Q: The target is NADPH-dependent FMN reductase: MKIVVLTGSPHKNGTSFLLADKFIEGAEESGHEVYRFDSAFKDLNPCLGCNHCLRHNSICIHEDDMRELNPKLIEADLIVFCTPLYYFGMTAQIKMVIDRFYANNLKLMNDKKAVLLATAADNLDWTMSSLEYHYETICKYLGYENRGIILATGCNVRSDIEMTDYPNQAYELGKNL

The starting design is a 72-residue minibinder: QSIPEQIREGLENHDLAALERLFDEVQSEANRRDNDPSVKDDPDALAYLDYLTDSLVALNDSIMRLRREAKQ

A model of the two together, with the target as the first chain:
Amino acid sequence: MKIVVLTGSPHKNGTSFLLADKFIEGAEESGHEVYRFDSAFKDLNPCLGCNHCLRHNSICIHEDDMRELNPKLIEADLIVFCTPLYYFGMTAQIKMVIDRFYANNLKLMNDKKAVLLATAADNLDWTMSSLEYHYETICKYLGYENRGIILATGCNVRSDIEMTDYPNQAYELGKNL
Amino acid sequence: QSIPEQIREGLENHDLAALERLFDEVQSEANRRDNDPSVKDDPDALAYLDYLTDSLVALNDSIMRLRREAKQ
């Protein structure tokens, strides 16, 4: 499959980047083609709600790194959303990417799979509830088939998650898509 | 039948195939008008371009809703 991995973390050595690294390792071992987009390190602008894209053949008014990403999103068979929990949601960085899907809604709808890889410092029984529901809502709206969800709670720094089975779970999820 | 009438009927009848064709036609028309320098100087032409843009929002929403319903 052609896979796009979207990361939201501004921390290259963080917990969610380890999950992304392990997922990609497993996916590539199974022969999948992976394109990784680390949104926090890209030139991105927020959607302006201006509808310029609707008048200009799905071309946004912003001349930024979405131009590199959009063809990969359209071609992808599976999209991975990989984010730490920032105030019970996705990071602003990955959310800007998702908001920009609007320009290509009709091309991005249906016939794709999705995965959620999420990490959080807290470990309450409701810590991930809003993020998980938001992901499920995006999948329902776009017609994506959920292929797996990893909710790594109690993981503040990289060493916390390294002591868990979550990295192996991400690897196996990528290997067994 | 005029573009406005086709849009209204397509939206009312929930006709997915018609709405998908209309989206392409209306988008092409809106693109031509948005790239025409004379449109900026004509208030009626600007108002029609705004109408086409609002119609594209409505068409996009309806197409996605109908496609989603068809897949369930």

Where do they meet?

A: Binder helices 2 and 4 face two target patches. One runs from N51 to S58 and includes L54, R55 and H56; the other includes L106, M109 and Y141. All structures and outcomes here are computed predictions rather than measurements.

Q: What happens with binder mutations D to Q at position 34 and R to M at position 67?

A: Predicted binding is much weaker. In the starting design, helix 2's D34 forms a salt bridge with target R55 and hydrogen-bonds to H56, while helix 4's R67 bonds to the target's L106 backbone. The variant cannot be placed reliably, and neither mutation can be blamed alone.

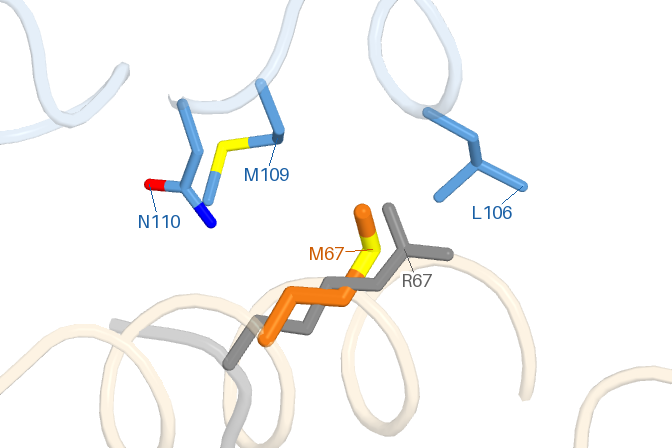
R to M at position 67 near target L106, M109 and N110, with the old side chain gray, the new one orange and target residues blue. Here and below, any dashes link polar atoms that lie close in one sampled model; the description keeps to bonds found in a majority of the models.

Q: And N to G at position 31?

A: It is predicted to be beneficial. On helix 2, asparagine only grazes target R55, H56 and N57, whereas glycine forms a backbone-to-backbone hydrogen bond with R55. Removing the side chain may allow a closer approach. This becomes the best design so far.

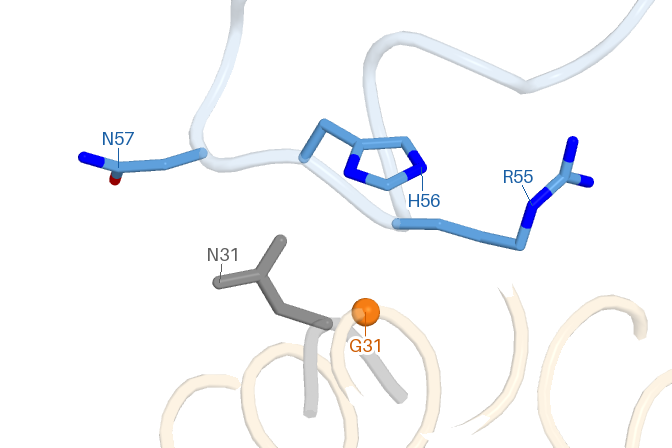
N to G at position 31, beside target R55, H56 and N57.

Q: What about F to V at position 23 with N to D at position 60?

A: Predicted binding is weaker. Binder D60 gains a hydrogen bond to target N105, which asparagine only brushed, but V23 loses the phenylalanine's contact with target L106. The lost hydrophobic packing may outweigh the polar gain.

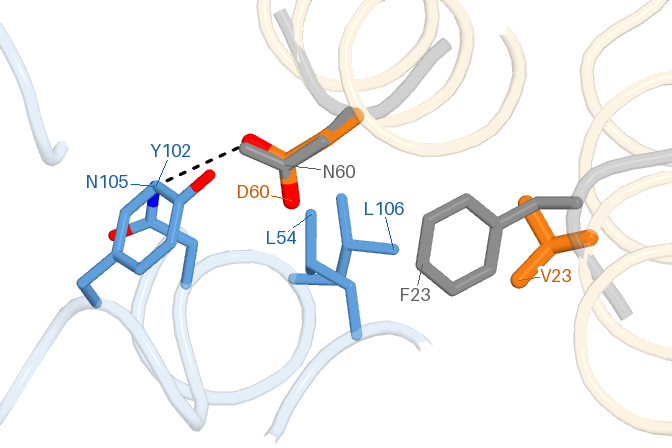
The mutations at positions 23 and 60, with target L54, Y102, N105 and L106.

Q: How do D to Y at position 34 and M to V at position 64 fare?

A: They are predicted to be strongly deleterious, and no dependable complex emerges. Tyrosine removes the charge paired with target R55, and valine may be too short to replace methionine against target N105, M109 and Y141.

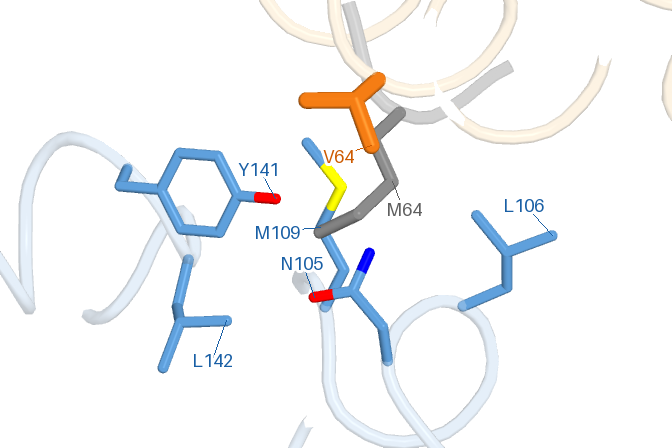
M to V at position 64, with target N105, M109 and Y141.

Q: What of E to V at position 25 and N to D at position 35?

A: Predicted binding is stronger, and both helix 2 mutations carry forward. The contacts do not explain why: position 25 has no lasting target contact, and either residue at 35 only skims target H56. Binder G31 even loses its backbone hydrogen bond, so that bond appears dispensable.

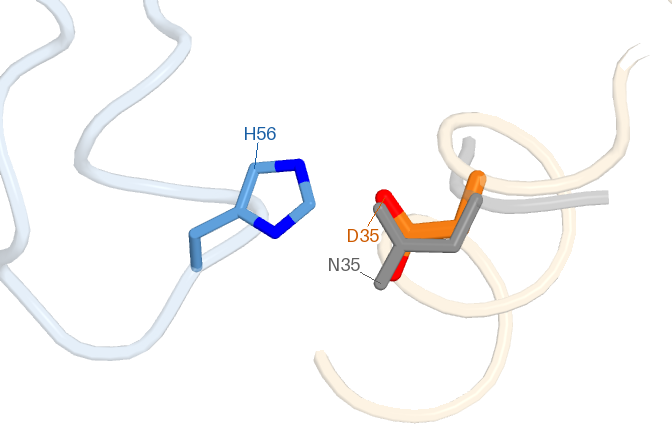
N to D at position 35, beside target H56.

Q: And D to Q at position 50 with K to A at position 71?

A: The pair is predicted to be beneficial and joins the best design so far. Position 50 makes no consistent target contact. Alanine gives up lysine's packing against target N110 and its bond to the G143 backbone, while binder R67 gains a backbone hydrogen bond to N110. The end of helix 4 may settle differently, but neither mutation is isolated.

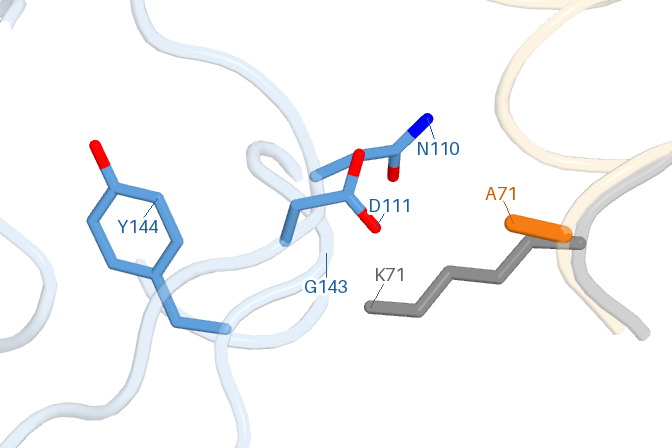
K to A at position 71, near target N110 and G143.

Q: What follows from L to V at position 56 and R to I at position 67?

A: Binding is predicted to be much weaker. The shorter binder V56 still touches target L54 but no longer R55. Binder I67 stays against target M109, but its side chain cannot donate arginine's hydrogen bond to the L106 backbone.

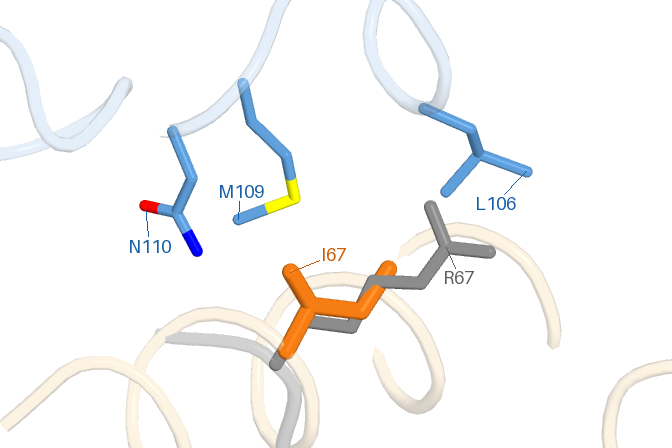
R to I at position 67, with target L106, M109 and N110.

Q: How about N to L at position 60 and M to F at position 64?

A: This variant is predicted to be strongly deleterious. Binder L60 now rests against target L54, Y102 and L106, and F64 adds target L106 and L142 to methionine's partners. However, hydrogen bonds from binder T53 to target R55 and binder R67 to target N110 disappear. The added bulk may shift helix 4, so more hydrophobic contact need not mean a better fit.

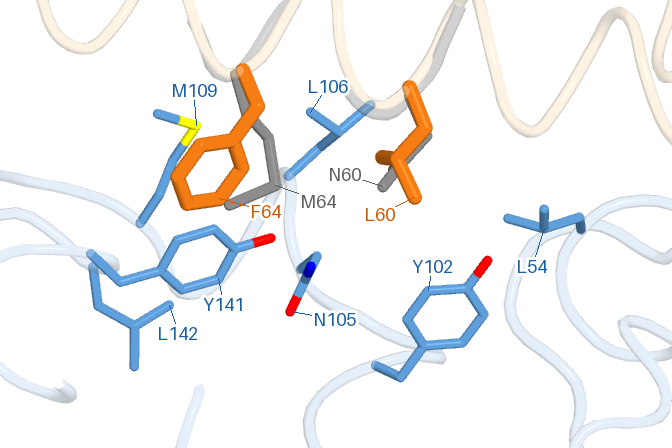
The mutations at positions 60 and 64, among target L54, Y102, L106, M109 and Y141.

Q: And V to F at position 57 with R to D at position 67?

A: Predicted binding is far weaker. Binder F57 reaches target Y102 as well as L54, but D67 loses the bond to the target's L106 backbone, and binder T53 loses its bond to target R55. Short, negative aspartate is probably a poor substitute for a long hydrogen-bond donor.

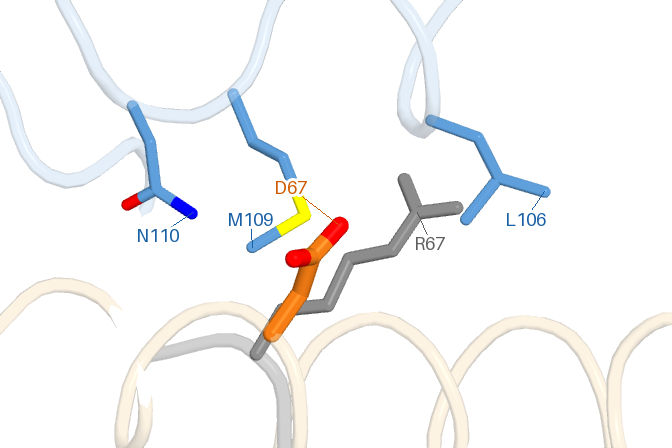
R to D at position 67, near target L106, M109 and N110.

Q: What does T to Y at position 53 do?

A: It is predicted to be highly deleterious. Threonine on helix 4 sits against target N51 and hydrogen-bonds to R55; with tyrosine, the binder has no reliable placement. Both carry a hydroxyl, but the large ring probably does not fit.

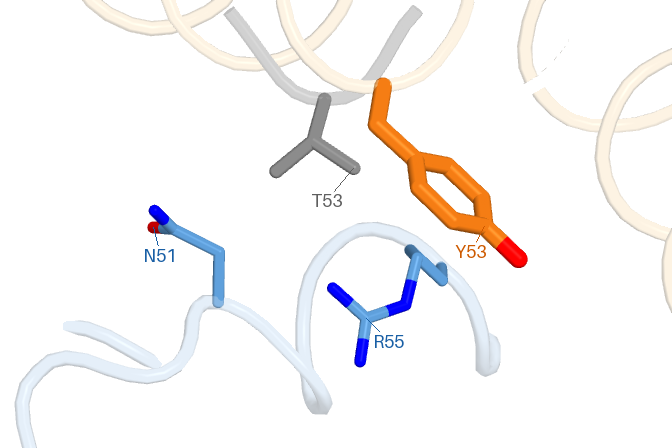
T to Y at position 53, beside target N51 and R55.

Q: What about Q to R at position 27 and D to N at position 35?

A: Weaker binding is predicted. Binder R27 trades glutamine's hydrogen bond to the target's L54 backbone for one to target N57. Position 35 still only brushes target H56, though reversing that earlier mutation could also contribute.

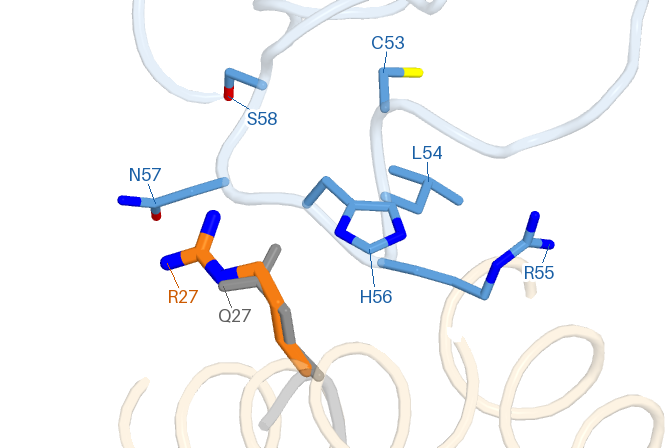
Q to R at position 27, with target L54, R55 and N57.

Q: And D to E at position 35 with R to M at position 67?

A: Together they are predicted to be deleterious. The longer binder E35 makes fuller contact with target H56. Binder M67 keeps contact with target M109 but loses the L106 backbone bond, suggesting that arginine's polar tip matters as well as its length.

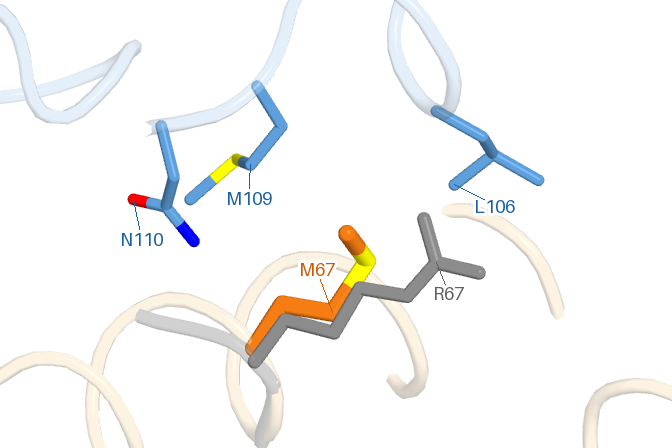
R to M at position 67, beside target L106, M109 and N110.

Q: How does Q to Y at position 27 fare?

A: Predicted binding is much weaker. Tyrosine lies across target L54 through N57 and bonds to the N57 backbone. As with arginine here, the L54 backbone bond goes, and binder V57 loses contact with target L54. Glutamine's size and amide seem better matched to this spot.

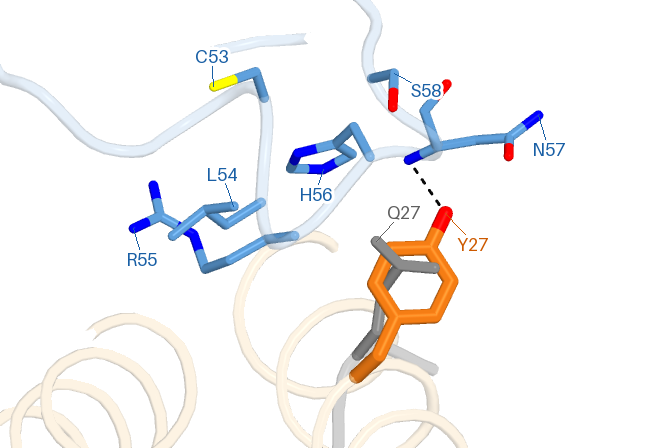
Q to Y at position 27, with target L54, R55, H56 and N57.

Q: What of D to E at position 35 with R to Y at position 68?

A: The combination is predicted to be strongly deleterious. Binder E35 again meets target H56. On helix 4, R68 lies against target Y141 and hydrogen-bonds to its backbone; tyrosine gives up both interactions and touches target K140 instead.

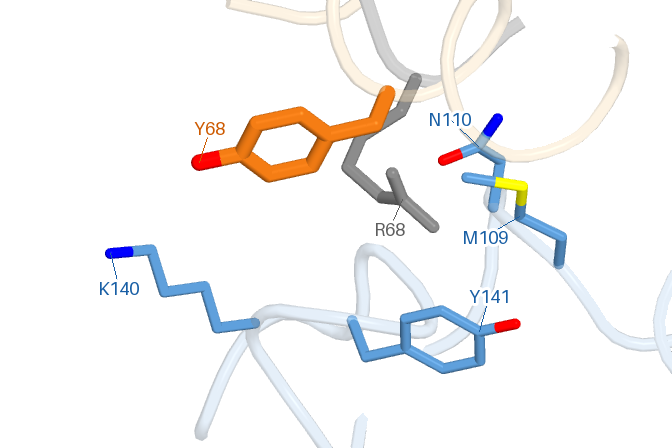
R to Y at position 68, near target K140 and Y141.

Q: And L to I at position 56 with R to S at position 67?

A: Far weaker binding is predicted. Binder I56 retains leucine's partners, target L54 and R55, but S67 loses the bond to the target's L106 backbone, probably for lack of reach. Binder T53 also loses its bond to target R55. Either mutation could be responsible for the decline.

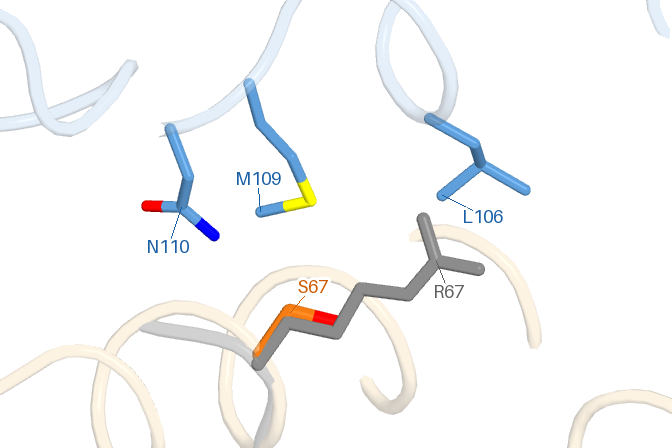
R to S at position 67, with target L106, M109 and N110.

Q: What happens with R to V at position 68?

A: It is predicted to be strongly deleterious. Valine only grazes target M109, N110 and Y141, losing arginine's packing and backbone hydrogen bond at Y141. This single mutation, consistent with the tyrosine variant, suggests that those interactions anchor helix 4.

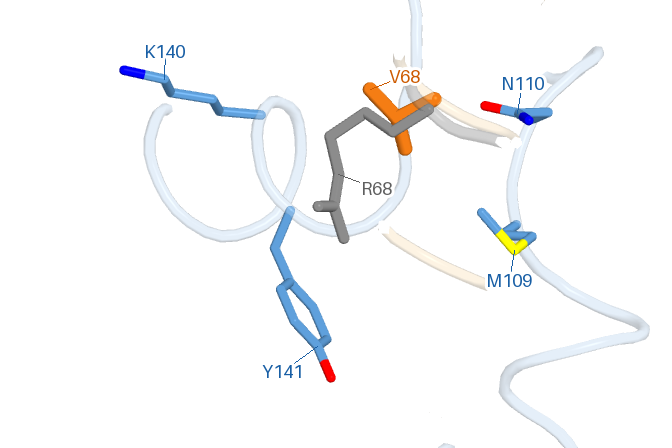
R to V at position 68, near target M109, N110 and Y141.

Q: Which design is best overall?

A: The one combining E to V at position 25, N to G at 31, N to D at 35, D to Q at 50 and K to A at 71. Its interface is confidently modelled, and its predicted binding is much stronger than the starting design's.

Its sequence is: QSIPEQIREGLENHDLAALERLFDVVQSEAGRRDDDPSVKDDPDALAYLQYLTDSLVALNDSIMRLRREAAQ

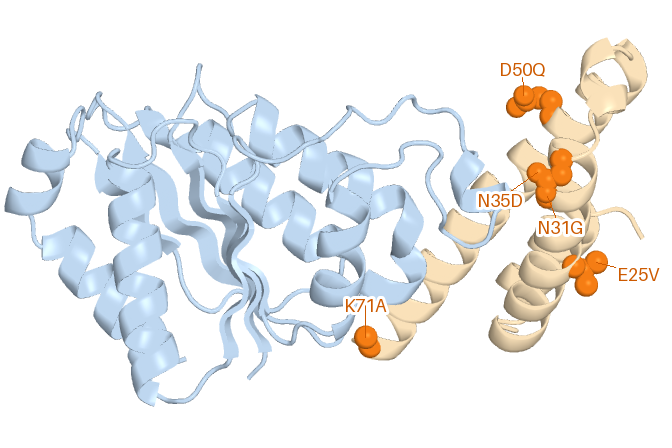
The final complex, with the target pale blue, the binder pale orange and side chains that differ from the start as orange spheres.

Q: So what does this target want from a binder?

A: The predictions favor hydrogen bonds to the target's backbone alongside well-fitted hydrophobic packing. Single mutations give the clearest support for binder glutamine at 27, bonding to target L54; compact threonine at 53, beside target N51 and R55; arginine at 68, reaching target Y141; and glycine at 31.

Paired mutations suggest, less firmly, keeping binder aspartate at 34 for target R55 and H56, and arginine at 67 for the target's L106 backbone. In the favored design, binder F23 and I63 cover target L106, binder L56 and V57 cover target L54, and the binder's flexible M64 lies against target M109 and Y141.

The predictions disfavor bulky rings at positions 27 and 53, and replacing either arginine with a side chain that lacks its reach or hydrogen-bond donors. The predicted gains come from the margins of the interface or beyond, with the central side chains left intact.